Our target was a Rieske (2Fe-2S) protein from Alicyclobacillaceae. The site was a patch of beta strands and adjoining loops, with exposed nonpolar side chains beside histidines and glutamates.

The target's sequence was: MSTPLLAPVMVPVCPVDELPPGRRLLIEADRLQIVITNVDGRLYAFRNVCPHQGAPLMCGPITGTMVASAPHQYEYGCDNEIVRCPLHGWEFHMATGKSVAQRDTVSIKTYPVETNAEHILIQLPRQPENFAVHSAR

We began with a 113-residue nanobody, numbered sequentially along the chain: EVQLVESGGGVVQPGGSLRLSCVASRILTDSDFMAWYRQTPGNQRDWLATITGNGQKSYADSVKGRFTVSRDNAKNTVYLQMNSLRPEDTALYYCRDETRKYWGQGTLVTVSS

A model of the two together, with the target as the first chain:
Amino acid sequence: MSTPLLAPVMVPVCPVDELPPGRRLLIEADRLQIVITNVDGRLYAFRNVCPHQGAPLMCGPITGTMVASAPHQYEYGCDNEIVRCPLHGWEFHMATGKSVAQRDTVSIKTYPVETNAEHILIQLPRQPENFAVHSAR
Amino acid sequence: EVQLVESGGGVVQPGGSLRLSCVASRILTDSDFMAWYRQTPGNQRDWLATITGNGQKSYADSVKGRFTVSRDNAKNTVYLQMNSLRPEDTALYYCRDETRKYWGQGTLVTVSS
Repeated sequence: MSTPLLAPVMVPVCPVDELPPGRRLLIEADRLQIVITNVDGRLYAFRNVCPHQGAPLMCGPITGTMVASAPHQYEYGCDNEIVRCPLHGWEFHMATGKSVAQRDTVSIKTYPVETNAEHILIQLPRQPENFAVHSAR
Repeated sequence: EVQLVESGGGVVQPGGSLRLSCVASRILTDSDFMAWYRQTPGNQRDWLATITGNGQKSYADSVKGRFTVSRDNAKNTVYLQMNSLRPEDTALYYCRDETRKYWGQGTLVTVSS
């Protein structure tokens, strides 16, 4: 019985055709809620909880953000790489979970996503007992 | 050359239950993804549930909590337990080998009073 260092597991989410570009799904894995989204053919998965007051990220826009370029100058970048909290606009990189601003100690949890047998799979730290996929709402 | 044979369809009243079976002509292994779909006239087949070779399961919203997929590799069989059936569940139900992309021929489920 292997318990101290549980091996990651790949859990099927849905067929690829169920998550076309521009779509999001909500995954329930035991008590975890995870957003999975397809942005221009790129798959991202992250917890459905903004660390600021717990707002659900499922409803947050996916955009770019203003980044520093030269002293006292900012420009728009990171297009389609950022999820924004719908409550207070905190921004996170979907690939890494890291906050965009100088809030380096704030992050969201992300999960690796793969495809196999024309299914989308998500890597979880342990096998869930309950797993379900919901469309928005 | 995989053949899949569904059975267990029939006529049932709303609120009733049915169990569908899908028997594969080859040995099912831990690497095999098996799935259930359904189709109504004039529409594309809708995905319902997937079960992996090692028993992990996923479900579409429309059937979550009412349908359960399971497998018995010793019998080369995948099951779909359908509970709390509704008239909108009336459809032709298909088993699919997702790994090798083979379809079964389907079994008809009719839910009517």

Every structure here was computed, and binding was inferred from those models without any measurement.

At the start, the nanobody's CDR2 loop lay along target V11 to V13, with its T50 hydrogen-bonded to target H119. F33 in CDR1 covered target A117, H119 and L121, framework W47 rested on target C14, P15 and E18, and CDR3 reached target E118. Each mutant was made from the best design so far, which we'll call the parent. All swaps were in the nanobody.

The first mutant combined S58G, R96F and K101Y, and its predicted affinity was lower. In the parent, S58 hydrogen-bonded to the backbone of target V13, while K101 formed a salt bridge with target E118 and R96 grazed it. The mutant could not be placed reliably, but losing a hydroxyl and two positive charges near a glutamate was a plausible cause.

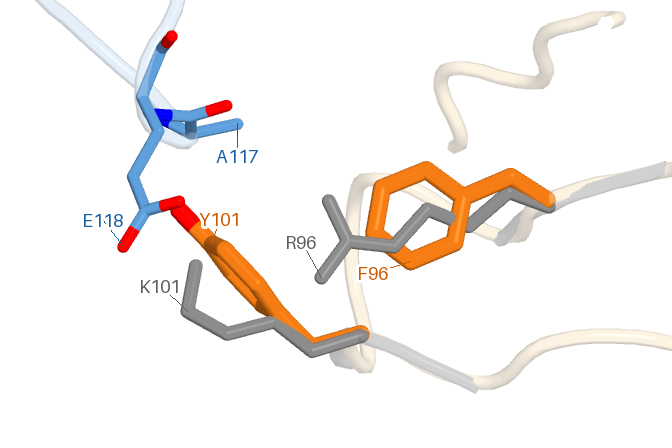
K101Y and R96F are overlaid on the parent's pose near target A117 and E118, with old side chains gray, new ones orange and target residues blue. Dashes in these pictures mark polar contacts in a single prediction; a bond that most other predictions lack is treated as absent in the text.

S58T, on its own, gave a better predicted binder. Threonine kept the hydrogen bond to target V13 and added contact with target P12, probably because it offers a methyl group as well as serine's hydroxyl. Elsewhere, binder Q56 gained a hydrogen bond to the backbone of target M10, although F33 lost target L121 and binder E98 came close to the like-charged target E118. This became the parent.

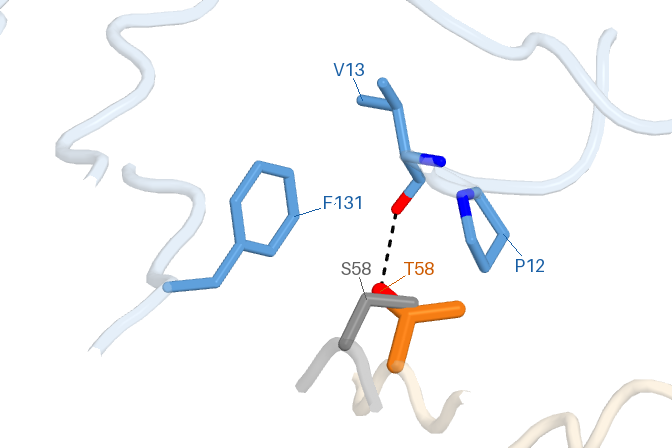
S58T is shown with target P12, V13 and F131.

T52F, Q56I, K57T and K101G together were predicted to destabilize the complex greatly. Binder T52 had touched target P12, Q56 had hydrogen-bonded to target M10 and Q127, and K101 had paired with target E118, while K57 had no lasting partner. With no dependable model of the new complex, the blame could not be divided.

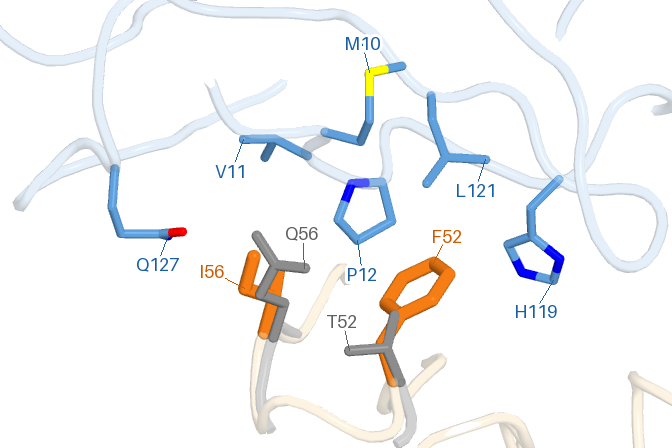
Q56I and T52F are overlaid on the parent's pose near target M10, P12 and Q127.

With F33S, T58V, R96Y and T99H, predicted affinity was far lower, and the binding geometry was unresolved. Valine has threonine's shape but lacks the hydroxyl suited to the backbone of target V13. The swaps also removed the ring covering target A117 and H119, and the salt bridge that R96 now made with target E118. Binder T99 had only brushed target A117.

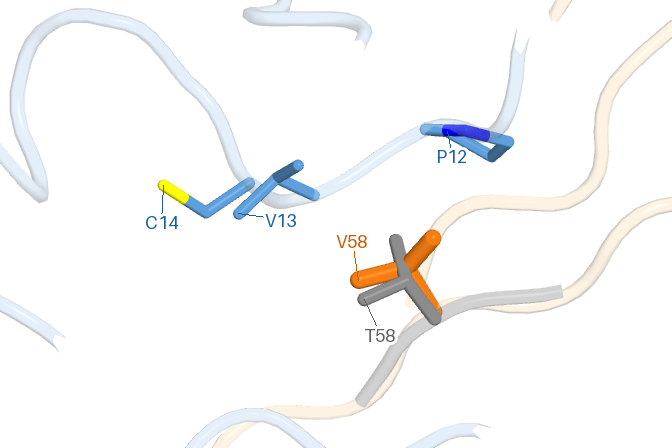
T58V is superimposed on the parent beside target P12, V13 and C14.

T52F was then tried alone, and was expected to be a much weaker binder. The small threonine had sat against target P12, and with phenylalanine no convincing complex emerged. Perhaps this parent could not accommodate the ring, though there were no new contacts to check that against.

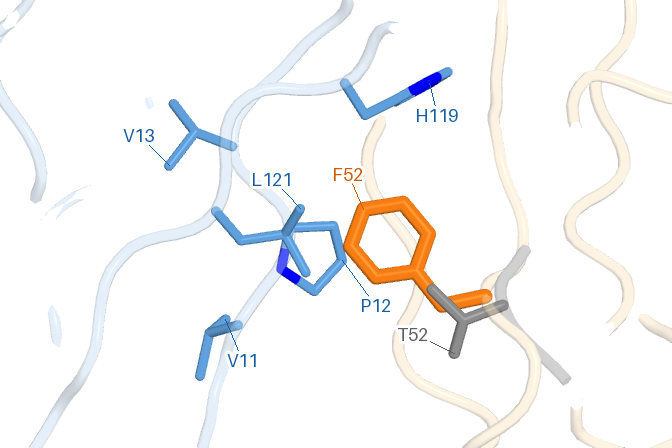
T52F is superimposed on the parent near target P12, H119 and L121.

The combination of F33T, T50S, T58F and E98F made a far poorer predicted binder, with no trustworthy placement. Binder F33, T50 and E98 had all leaned on target H119, so that histidine's surroundings changed all at once. Phenylalanine at 58 also had no hydroxyl to offer target V13.

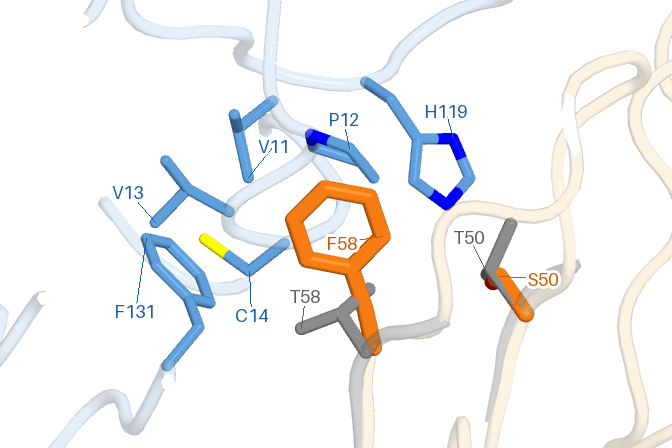
T58F and T50S are laid onto the parent's pose near target V13 and H119.

Next came F33I, Q56I and E98S, which were predicted to stabilize the complex. I33 kept the contacts with target A117 and H119. I56 traded glutamine's hydrogen bonds for packing against target V11, P12 and Q127. S98 touched target A117 and hydrogen-bonded to target E118, where two negative charges had faced each other. Relief of that repulsion was an attractive explanation, although no swap was isolated. Binder D61 also gained a hydrogen bond to target S135, while T58 lost target P12 and K101 lost its salt bridge. All three swaps were carried forward.

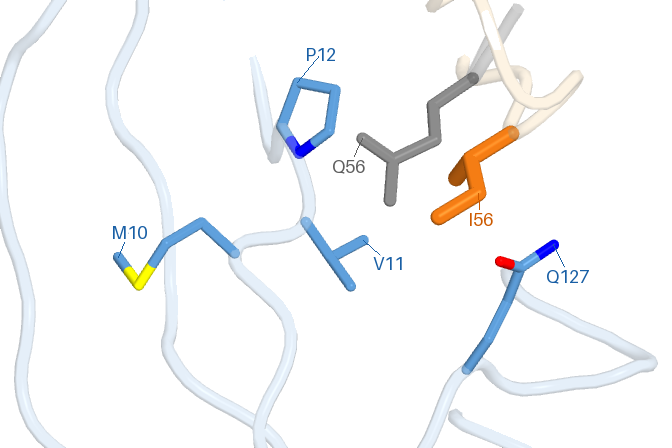
Q56I is shown with target M10, V11, P12 and Q127.

A mutant carrying T52L, I56Y, T58I and S98F had much lower predicted affinity. Its position on the target was uncertain, but every swap added bulk, three of them along target V11 to V13. It also gave up the hydroxyls at 58 and 98, positions that had hydrogen-bonded to target V13 and E118.

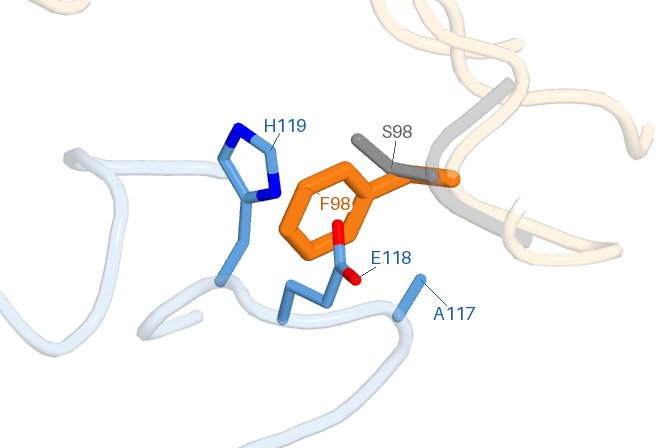
S98F is overlaid on the parent's pose beside target A117, E118 and H119.

T52F alone, now on the newer parent, was a poorer predicted binder. This time the ring could be modelled, and it lay against target P12 just as threonine had. The extra bulk found no additional partner, but the contacts did not otherwise explain the decline.

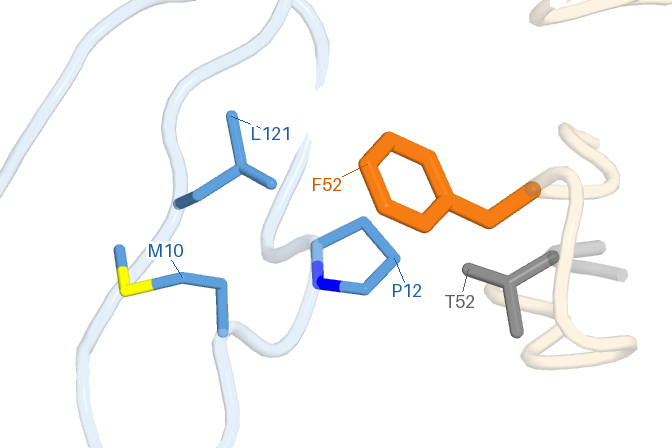
T52F is shown with target M10, P12 and L121.

T50L, N54A and R96N were predicted to destabilize the complex severely, and no clear binding mode remained. Leucine could not replace threonine's hydrogen bond to target H119, nor could neutral asparagine replace the salt bridge to target E118. Those losses seemed likelier causes than the removal of N54, which had only skimmed target V9 and Q127.

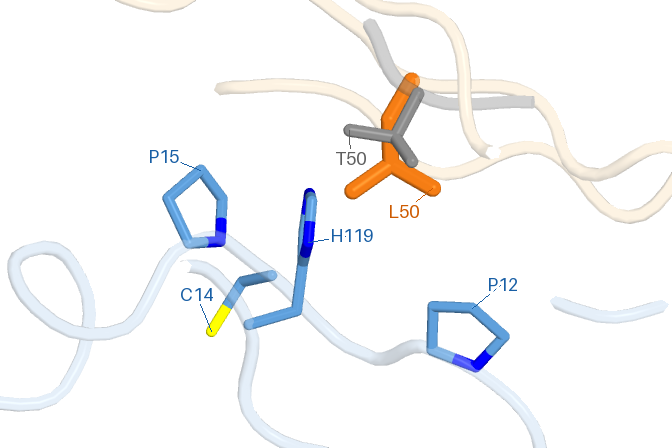
T50L is shown with target P12, C14, P15 and H119.

The mutant with I33T, S98R, T99I and K101N was expected to be a far weaker binder. All four positions had faced target A117 to H119, and their new contacts could not be established. You might expect arginine to suit target E118, but any benefit may have been outweighed by its size, a more polar residue at 33, or the loss of lysine at 101.

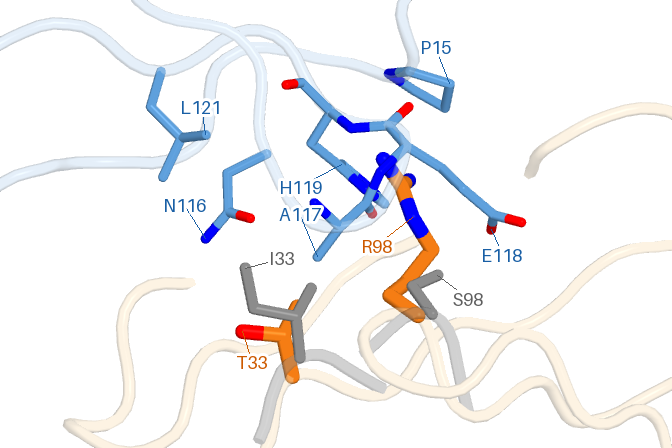
S98R and I33T are superimposed on the parent near target A117, E118 and H119.

For T52F, N54K, I56M and R100K, predicted affinity was higher. F52 now reached beyond target P12 to M10 and L121. Flexible M56 kept isoleucine's partners and added target M10. K54 made a backbone hydrogen bond to target Q127, while position 100 had no steady contact before or after. Binder I33 also picked up target L121, and T58 regained target P12.

Notice that T52F alone had lowered predicted affinity on this very parent. Its companions therefore mattered, perhaps by letting the ring settle into the nonpolar patch, though we could not tell which was responsible. This mutant became the parent.

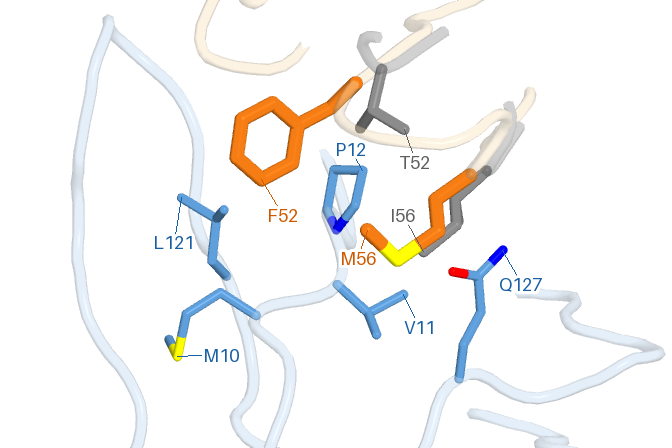
I56M and T52F are shown with target M10, V11, P12, L121 and Q127.

I33L, G55K, M56I and K101G produced a poorer predicted binder. There were gains, including a salt bridge from K55 to target E129 and a hydrogen bond from binder Y37 to target E118. However, L33 exchanged target A117 and L121 for P12, I56 exchanged target M10 and Q127 for P128 and F131, and G101 no longer reached target E118. Binder F52 lost target M10 and L121, and K54 lost its hydrogen bond. The new polar contacts apparently did not repay the disturbed packing.

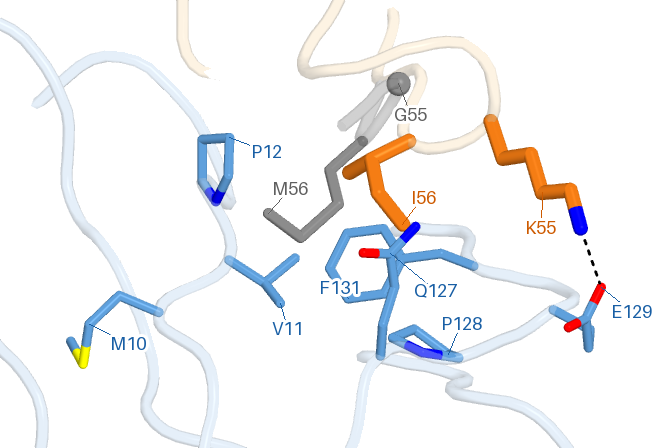
M56I and G55K are shown with target M10, Q127, P128, E129 and F131.

Four aromatic swaps, I33Y, M56W, T58F and S98Y, left predicted affinity far lower. No reliable arrangement was found. The parent's side chains already fitted against target M10 to V13 and A117 to H119, so larger rings may have crowded the interface and disrupted the hydrogen bonds from positions 58 and 98.

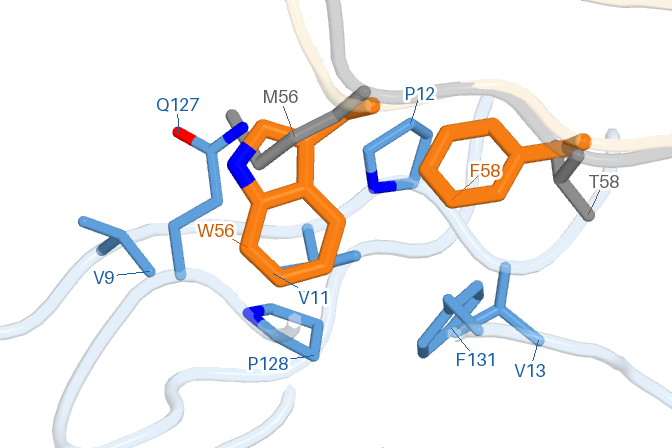
M56W and T58F are laid onto the parent's pose near target V11, P12, V13 and F131.

With I33H, T50V, F52P and G55T, the nanobody was expected to be a much weaker binder, and its orientation was left undetermined. Binder I33 and F52 had shared target L121, T50 had hydrogen-bonded to target H119, and G55 had scarcely met target Q127. Valine removed a hydroxyl, histidine added polarity, and introducing proline while losing glycine may have reshaped CDR2.

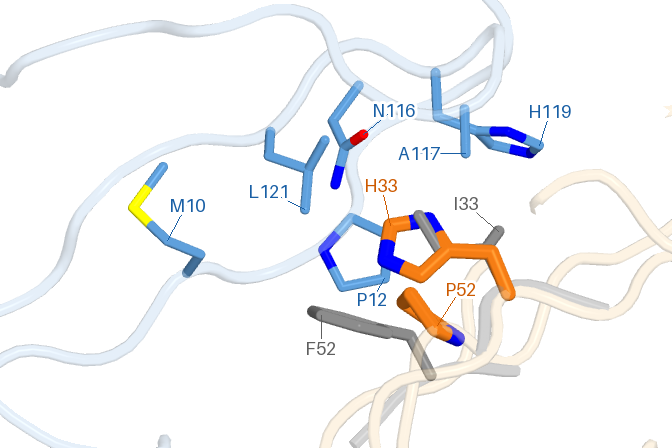
I33H and F52P are overlaid on the parent's pose near target M10, P12, H119 and L121.

F52M, T58Y, S98E and T99Y were predicted to destabilize the complex greatly. Without a credible model, we could only reason from the parent. The swaps removed the ring over target M10, P12 and L121, put bulky tyrosines near target V13 and A117, and returned a negative charge to the neighbourhood of target E118.

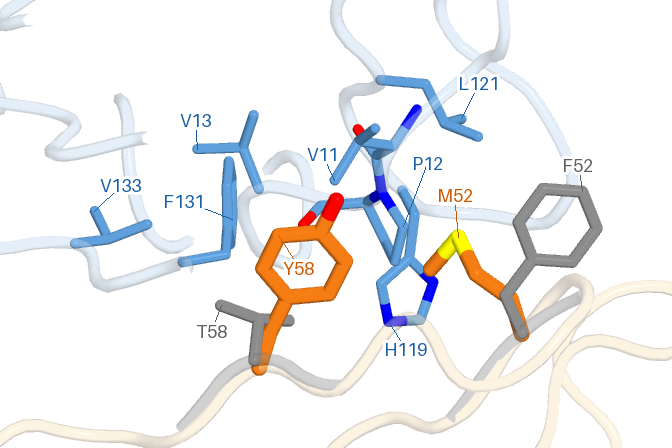
T58Y and F52M are superimposed on the parent near target P12, V13 and L121.

The best design overall therefore carried F33I, T52F, N54K, Q56M, S58T, E98S and R100K. It was a far better predicted binder than the starting nanobody, with a confidently modelled interface.

Its sequence was: EVQLVESGGGVVQPGGSLRLSCVASRILTDSDIMAWYRQTPGNQRDWLATIFGKGMKTYADSVKGRFTVSRDNAKNTVYLQMNSLRPEDTALYYCRDSTKKYWGQGTLVTVSS

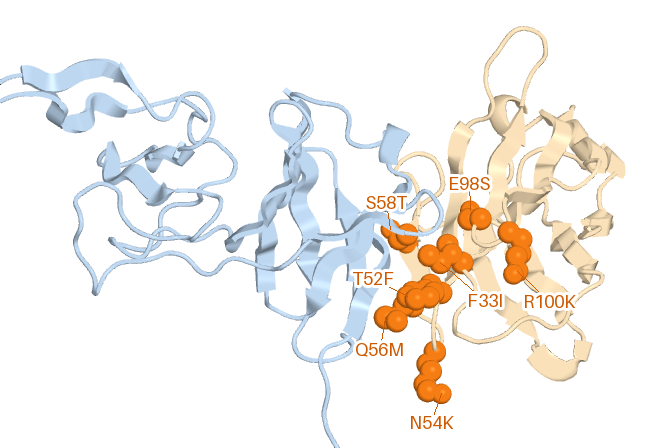
The whole final complex is shown with the target pale blue, the binder pale orange and the side chains that differ from the start as orange spheres.

So what did this target want from a binder? The predictions favored nonpolar cover for target M10 to P12, A117 and L121, supplied by binder I33, F52 and M56, with the ring at 52 favored only alongside its companion swaps. Binder K54 added a backbone hydrogen bond at the edge. Framework W47, D61 and K64 contributed contacts too, but were never varied.

Around that patch, the predictions favored small hydroxyl side chains, with binder T50, T58 and S98 hydrogen-bonding to target H119, the V13 backbone and E118, respectively. They also favored keeping the positive binder residues R96 and K101 beside target E118. Mostly on the evidence of combined swaps, they argued against an acid at 98, against losing those hydroxyls or positive charges, and against large rings at 58 or 98.